Client: One phenylalanine on a target helix has side chains from two binder helices gathered around it. What surrounds it? The target is a GIY-YIG domain-containing protein from Cyanophyceae, and the design is a 70-residue minibinder.

Target: MDLIETEASRLLEIFATTSFLDCHPLTREFLTVPARPGIYGFRHMDEELLYIGKAGDIRQRLRGGHKALGWAFIDRLDPDAVRIVAVVLGYQAWLQSLEIEARMIQTVRPRYNSRIRQLE

Starting design: SLKEKFSSMSFKERREFTKESLIKEERELLEAGLEEDDEAAVSEEAKELNRLAYDVWTENMKQELAEAQQ

Co-folded model of the target and the binder:
Amino acid sequence: MDLIETEASRLLEIFATTSFLDCHPLTREFLTVPARPGIYGFRHMDEELLYIGKAGDIRQRLRGGHKALGWAFIDRLDPDAVRIVAVVLGYQAWLQSLEIEARMIQTVRPRYNSRIRQLE
Amino acid sequence: SLKEKFSSMSFKERREFTKESLIKEERELLEAGLEEDDEAAVSEEAKELNRLAYDVWTENMKQELAEAQQ
């Protein structure tokens, strides 16, 4: 298993096994979410991973308006049923983050990473 | 302004407006051959709308829950 696949699997394990209550709640300013480089996801309380993304500053990315949360609004999800899981990446993993993120998205195909293919 | 336009809409209108914007943005990215996860590829106007939609979404659910408890 190559280094990208190994890291993608490690992060997906964290995203899947982190208790929903330990994930960050949706708030106005996202102050519990690290302002650090990393990979993040939106989790539903039913265990679904709705979106996977990466950012150089995860908090800033969320505060700036996010398409996946726009889709959650359109779909009338309960905001209290959606939380954020985030993993800060060290320098070496961050340099590979584009490929790591792509592998994670390919594995899970979260519903909000691409919505046009799912619209009827 | 976008904020003023969005504020004048009903809840249903805001959902439809947000949906149209999200579909348009995704199609533009696909036509340009860009990945949707690239924050830099999303226009500032789309980001602002998504933030306004977030505020409406989180506030409206609080109101609906409060009304259901009365």
């Amino acid at each position: 298993m190559d280094l990208i696949e190994t890291e993608a699997s490690r992060l997906l394990e964290i995203f899947a096994t982190t208790s929903f209550l330990d994930c960050h709640p949706l708030t106005r300013e996202f102050l519990t979410v690290p302002a650090r480089p990393g990979i993040y996801g939106f989790r539903h309380m039913d265990e679904e991973l709705l979106y996977i993304g990466k950012a150089g500053d995860i908090r800033q990315r969320l505060r700036g308006g996010h398409k996946a949360l726009g889709w959650a609004f359109i779909d009338r999800l309960d905001p209290d049923a959606v939380r954020i899981v985030a993993v800060v990446l060290g320098y070496q993993a961050w340099l590979q983050s584009l490929e790591i993120e792509a592998r994670m998205i390919q594995t899970v195909r979260p519903r909000y990473n691409s919505r046009i293919r799912q619209l009827e | 302004s976008l904020k003023e336009k969005f504020s004048s809409m009903s809840f249903k209108e805001r959902r439809e407006f947000t949906k149209e914007s999200l579909i348009k943005e995704e199609r533009e990215l696909l036509e340009a051959g860009l990945e949707e996860d690239d924050e830099a590829a999303v226009s500032e106007e789309a980001k602002e709308l998504n933030r306004l939609a977030y505020d409406v979404w989180t506030e409206n659910m609080k109101q609906e829950l409060a009304e259901a408890q009365q």

Consultant: That is the target's Phe73. The binder's second helix lies along it and the neighbouring Trp71 and Ile74, while the third reaches from it toward the target's Leu26, Leu69 and Pro79. An acidic binder loop between these helices faces the target's Arg61 and Lys67. Every structure and outcome here is a computed prediction, plausible but untested by experiment.

Client: What does aspartate in place of Glu35 do in that loop?

Consultant: It ranks better than the start and becomes the incumbent, the design that subsequent steps build on and are compared with. Neither side chain holds a lasting contact with the target, so the effect is probably indirect. Among several shifts, the binder's Asp37 gains a salt bridge to the target's Lys67, and binder Glu36 takes over from Glu26 in hydrogen bonding to the target's Ser114.

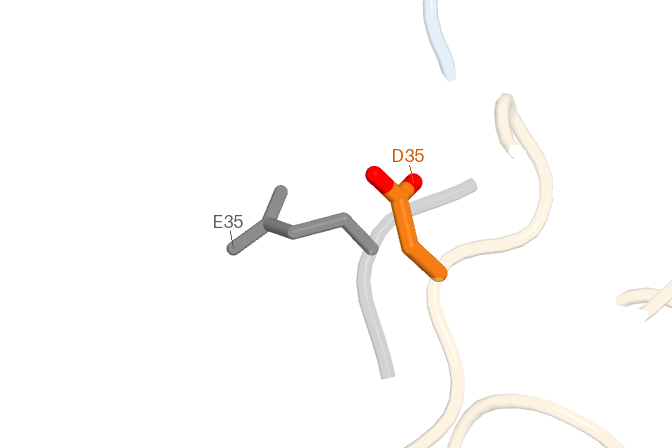
Aspartate (orange) in place of Glu35 (gray), with no target residue, blue in other close-ups, near enough to be drawn. Here and below, any dashes link polar atoms that lie close in one sampled model; the text counts only contacts that most of the models share.

Client: And proline in place of Glu36, next door?

Consultant: This scores above the incumbent and is carried forward. The glutamate's salt bridge to the target's Lys67 and hydrogen bond to Ser114 give way to proline resting against that serine, whose backbone now bonds to the binder's Asp37. Proline restricts backbone motion, so it may hold the loop in a shape that suits its neighbour.

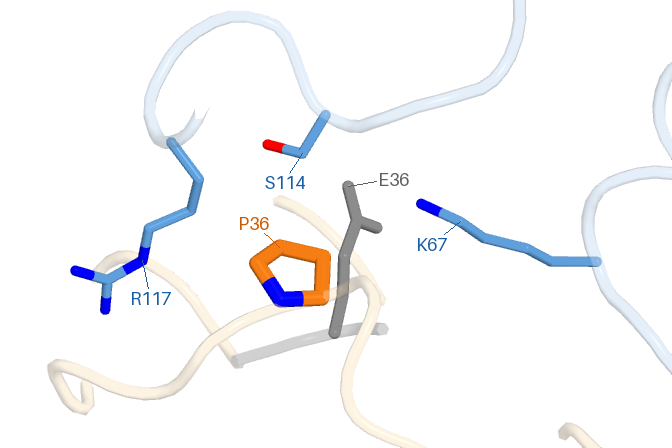
Proline in place of Glu36, with target Lys67, Ser114 and Arg117.

Client: On the second helix, how does tyrosine in place of Leu22 fare?

Consultant: It ranks about level, so leucine stays. The ring keeps leucine's contacts with the target's Gly70 and Trp71 and adds Lys67 and Ile74. However, the binder's Thr18 and Ile23 lose touch with the target's Phe73 and Trp71 respectively, so gains and losses may cancel.

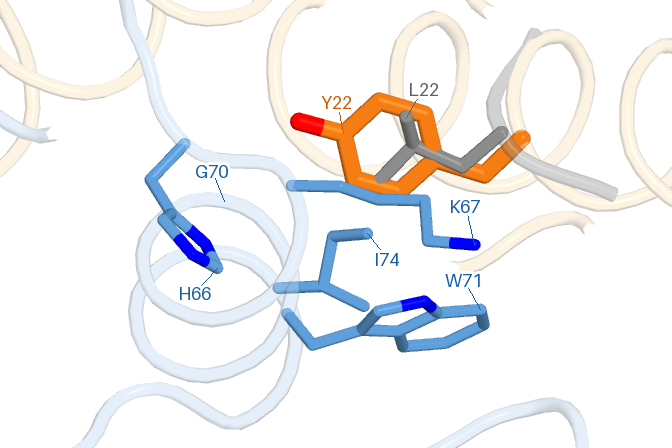
Tyrosine in place of Leu22, with target Lys67, Gly70, Trp71 and Ile74.

Client: What about tyrosine in place of Thr58, on the third helix?

Consultant: Affinity is expected to be much the same, and the incumbent stands. Threonine only grazes the target's Pro79, whereas tyrosine leans on the target's Thr27. That new contact apparently adds little.

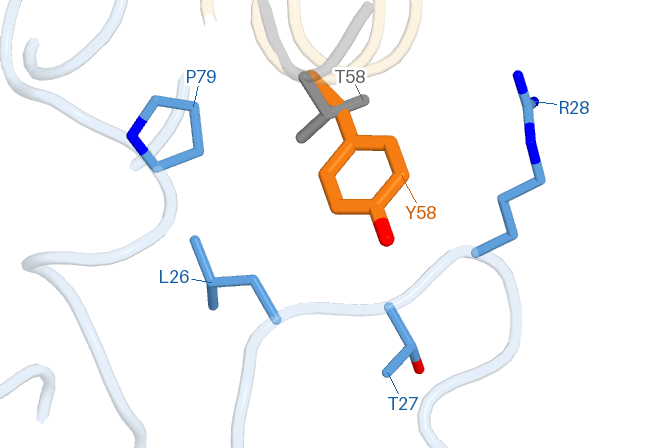
Tyrosine in place of Thr58, with target Leu26, Thr27, Arg28 and Pro79.

Client: Near the end of that helix, what comes of glutamate in place of Ala68?

Consultant: The substitution is expected to enhance affinity, and it joins the incumbent. Alanine has no stable partner, but the longer, negatively charged glutamate forms a salt bridge with the target's Arg76. That arginine lies near the binder's Arg15, so an acid may also ease the repulsion between them. The binder's Met61 gains contact with the target's Phe73 too.

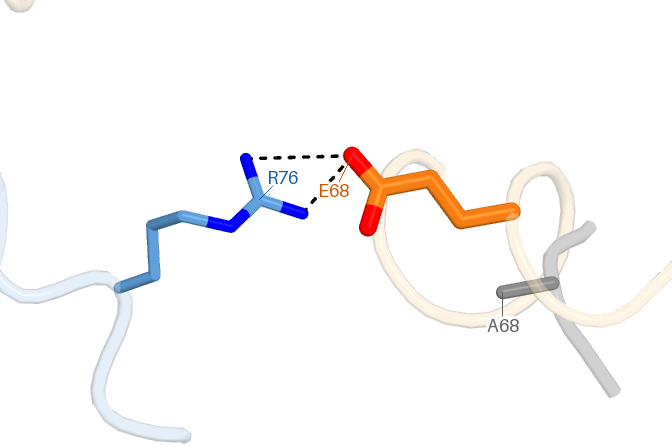
Glutamate in place of Ala68, with target Arg76.

Client: How does tyrosine in place of Trp57 compare?

Consultant: It is predicted to be harmless but no improvement, so tryptophan remains. The smaller ring gives up the target's Leu26, Leu69 and Val82, yet still meets Ala72, Phe73, Leu77 and Pro79 and keeps the hydrogen bond to the Leu77 backbone. An aromatic ring bearing a hydrogen bond donor seems to be enough at this third-helix position.

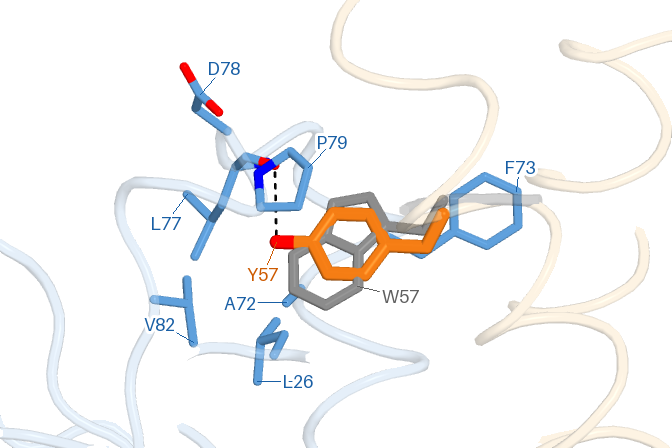
Tyrosine in place of Trp57, with target Leu26, Ala72, Phe73, Leu77, Pro79 and Val82.

Client: One helical turn back, what about isoleucine in place of Tyr54?

Consultant: That step scores below the incumbent and is dropped. Tyrosine lies against the target's Leu26, Thr27, Phe30 and Leu69 and hydrogen bonds to the Thr27 backbone. Isoleucine reaches only the target's Gly65 and Leu69, and its side chain cannot make that bond. The lost reach and lost bond are likely causes.

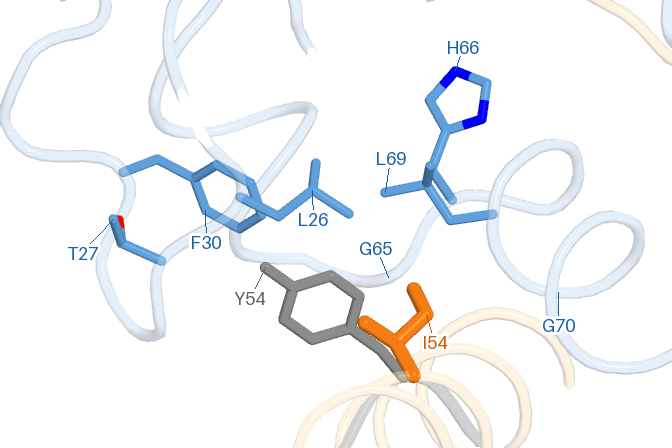
Isoleucine in place of Tyr54, with target Leu26, Thr27, Phe30, Gly65 and Leu69.

Client: In the loop, what happens with valine in place of Asp37?

Consultant: Valine is expected to reduce affinity, so aspartate is kept. In the incumbent, aspartate forms salt bridges with the target's Lys67 and Arg117 and hydrogen bonds with its Asn113 and Ser114 backbone. Valine merely brushes this region, and its hydrocarbon side chain presumably leaves those polar groups unsatisfied.

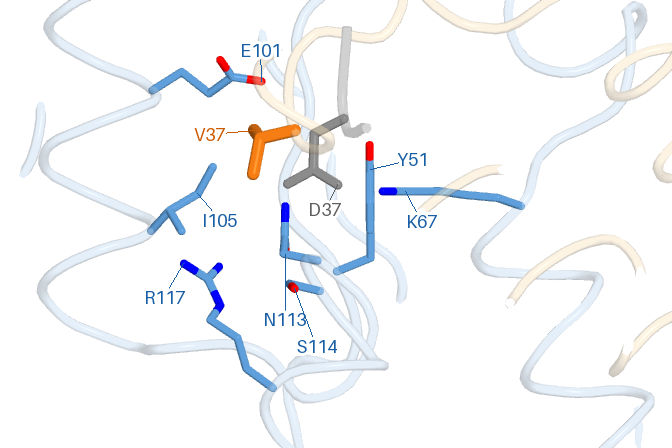
Valine in place of Asp37, with target Tyr51, Lys67, Asn113, Ser114 and Arg117.

Client: And proline in place of Glu39, further along the loop?

Consultant: The ranking hardly moves, and glutamate stays. Proline still sits against the target's Arg61 but loses the salt bridge to it. Either that charge pair is worth little, or a stiffer loop makes up for it.

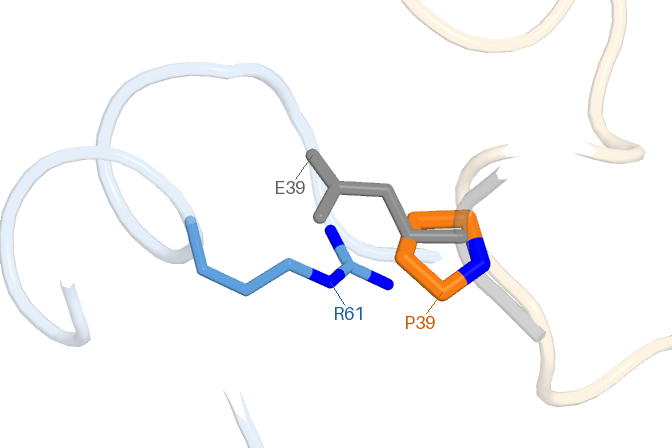
Proline in place of Glu39, with target Arg61.

Client: What does tyrosine in place of Arg14 do on the second helix?

Consultant: It is predicted to be harmful and is set aside. Both side chains touch the target's Phe73, and the binder even picks up contacts elsewhere, so the contacts do not explain the result.

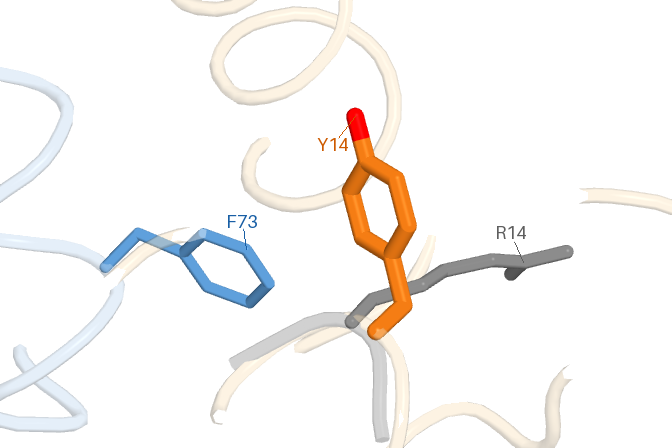
Tyrosine in place of Arg14, with target Phe73.

Client: What about phenylalanine in place of Arg14?

Consultant: This ranks worse than the incumbent too. Contact with the target's Phe73 persists, while the binder's Arg15 trades its hydrogen bond to the backbone of target Ile74 for simple packing. Tyrosine suffers without that loss, so the shared cause may be the removal of arginine's charge or flexibility. Arginine stays.

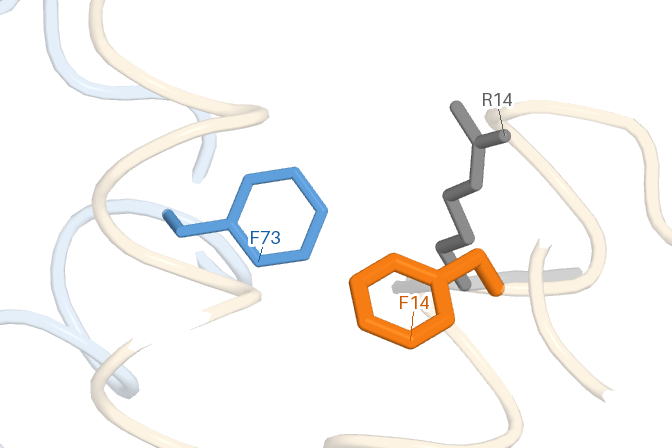
Phenylalanine in place of Arg14, with target Phe73.

Client: How does alanine in place of Leu22 turn out?

Consultant: It scores alongside the incumbent, which is unchanged. Alanine loses the target's Gly70 but still touches Trp71, suggesting that leucine's extra bulk contributes little.

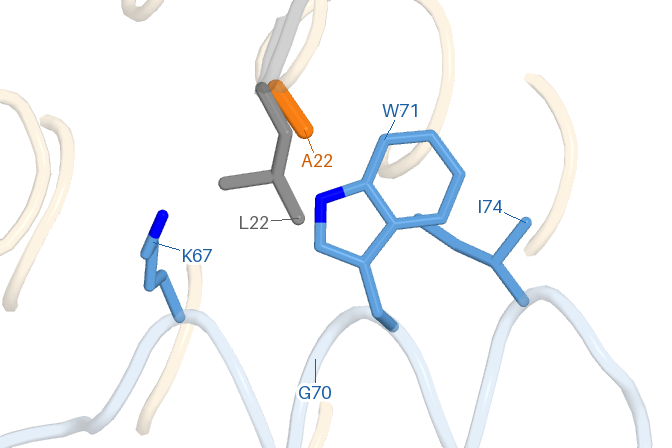
Alanine in place of Leu22, with target Lys67, Gly70, Trp71 and Ile74.

Client: On the third helix, what of leucine in place of Met61?

Consultant: Reduced affinity is expected, so methionine is retained. It fits against the target's Phe73, Arg76 and Pro79, whereas leucine only skims Arg76, Leu77 and Pro79. The binder's Lys62 and Leu65 also lose their packing with the target's Asp80 and Asp78 respectively. A long, unbranched chain probably reaches where a branched one cannot.

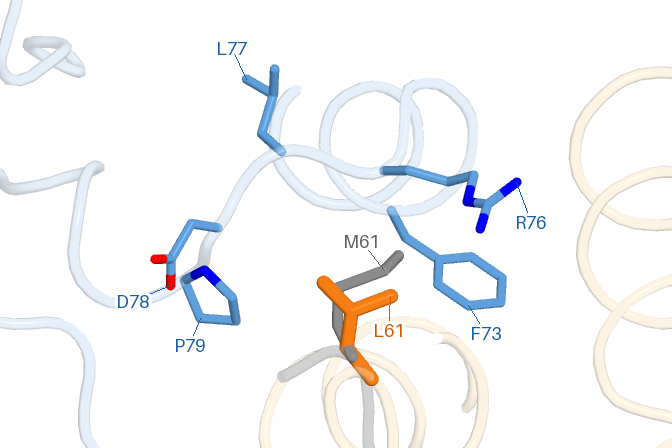
Leucine in place of Met61, with target Phe73, Arg76, Leu77, Asp78 and Pro79.

Client: And leucine in place of Tyr54?

Consultant: The design ranks worse, and tyrosine keeps its position. Leucine holds on to the target's Phe30 and Leu69 but misses Leu26 and Thr27, including the backbone hydrogen bond. As with isoleucine, being hydrophobic seems insufficient, though neither variant separates the value of the ring from that of its hydroxyl.

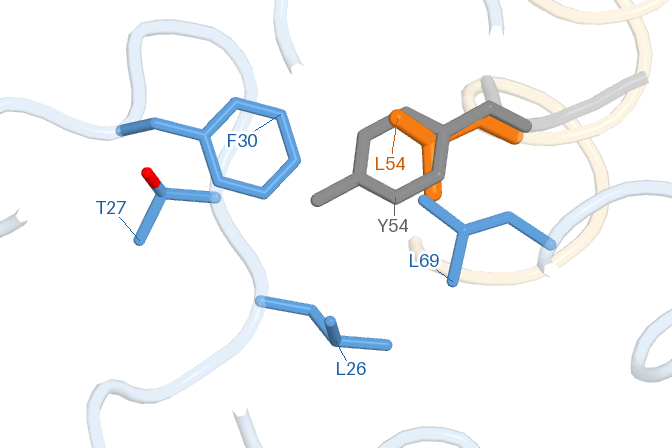
Leucine in place of Tyr54, with target Leu26, Thr27, Phe30 and Leu69.

Client: What follows from asparagine in place of Asp37?

Consultant: This substitution is predicted to be harmless, though it is not adopted. The salt bridges go, but asparagine hydrogen bonds to the target's Lys67 and Asn113, and the backbone of binder Pro36 also bonds to that lysine. Set beside valine, this suggests that hydrogen bonding matters more here than charge.

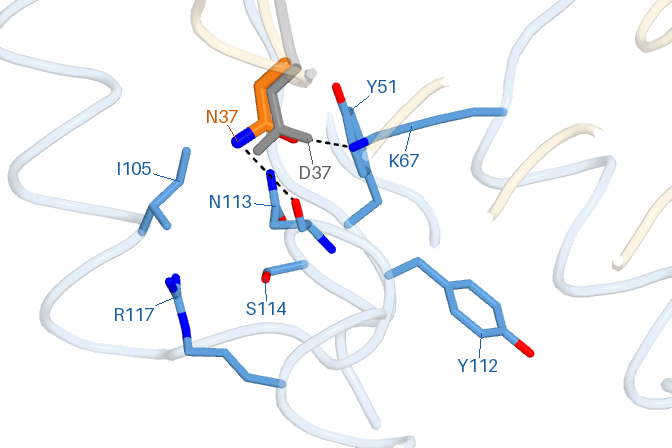
Asparagine in place of Asp37, with target Lys67, Asn113, Ser114 and Arg117.

Client: How about threonine in place of Arg51, on the third helix?

Consultant: No real change in affinity is expected, and the incumbent holds. Arginine lies along the target's loop at Gly64 and Gly65 and hydrogen bonds to the Gly64 backbone. Threonine scarcely reaches either glycine, so those contacts appear dispensable.

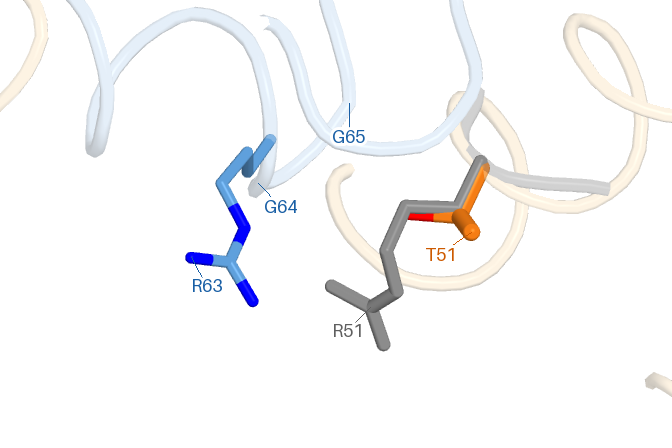
Threonine in place of Arg51, with target Arg63, Gly64 and Gly65.

Client: And valine in place of Leu22?

Consultant: It ranks about the same, leaving leucine there. Like alanine, valine keeps the target's Trp71 and loses Gly70. With small, branched and aromatic side chains all scoring alike, the position looks tolerant of size.

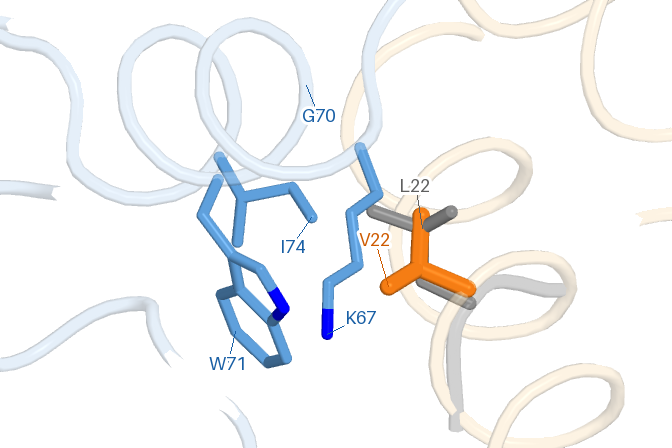
Valine in place of Leu22, with target Lys67, Gly70, Trp71 and Ile74.

Client: Which design comes out on top?

Consultant: The one with aspartate in place of Glu35, proline in place of Glu36 and glutamate in place of Ala68. It ranks far better than the start, and its interface is predicted with confidence. In this complex, the binder's Asp35 also forms a salt bridge with the target's Arg117.

Final design: SLKEKFSSMSFKERREFTKESLIKEERELLEAGLDPDDEAAVSEEAKELNRLAYDVWTENMKQELAEEQQ

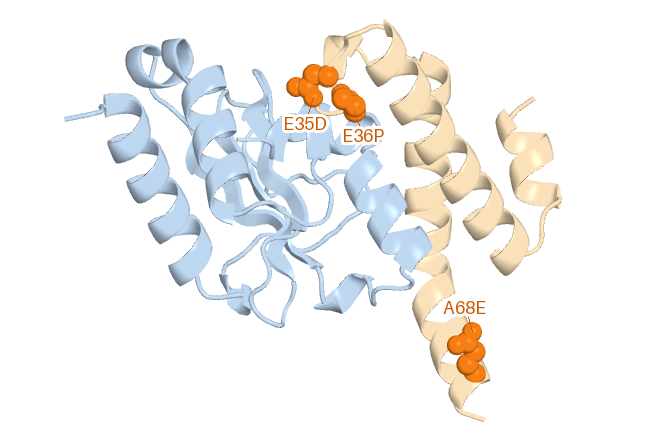
The whole final complex, with the target pale blue, the binder pale orange and the side chains that differ from the start as orange spheres.

Client: So what does this target want from a binder?

Consultant: The predictions favor a hydrophobic face around the target's Phe73, with polar partners for the basic residues on either side. On the binder's third helix, they favor tyrosine at 54, reaching the backbone of target Thr27, an aromatic hydrogen bond donor at 57, either tryptophan or tyrosine, and flexible methionine at 61. Glutamate at 68 complements the target's Arg76.

In the binder's loop, they favor aspartate at 35, proline at 36 and a small hydrogen bonding side chain at 37, aspartate or asparagine, facing the target's Lys67 and Asn113. On the second helix, arginine is preferred at 14, for reasons that remain unclear. Binder positions 22, 39, 51 and 58 accept the alternatives tried without benefiting from them.

The choices to avoid, according to the predictions, are isoleucine or leucine at 54, valine at 37, leucine at 61, and tyrosine or phenylalanine at 14.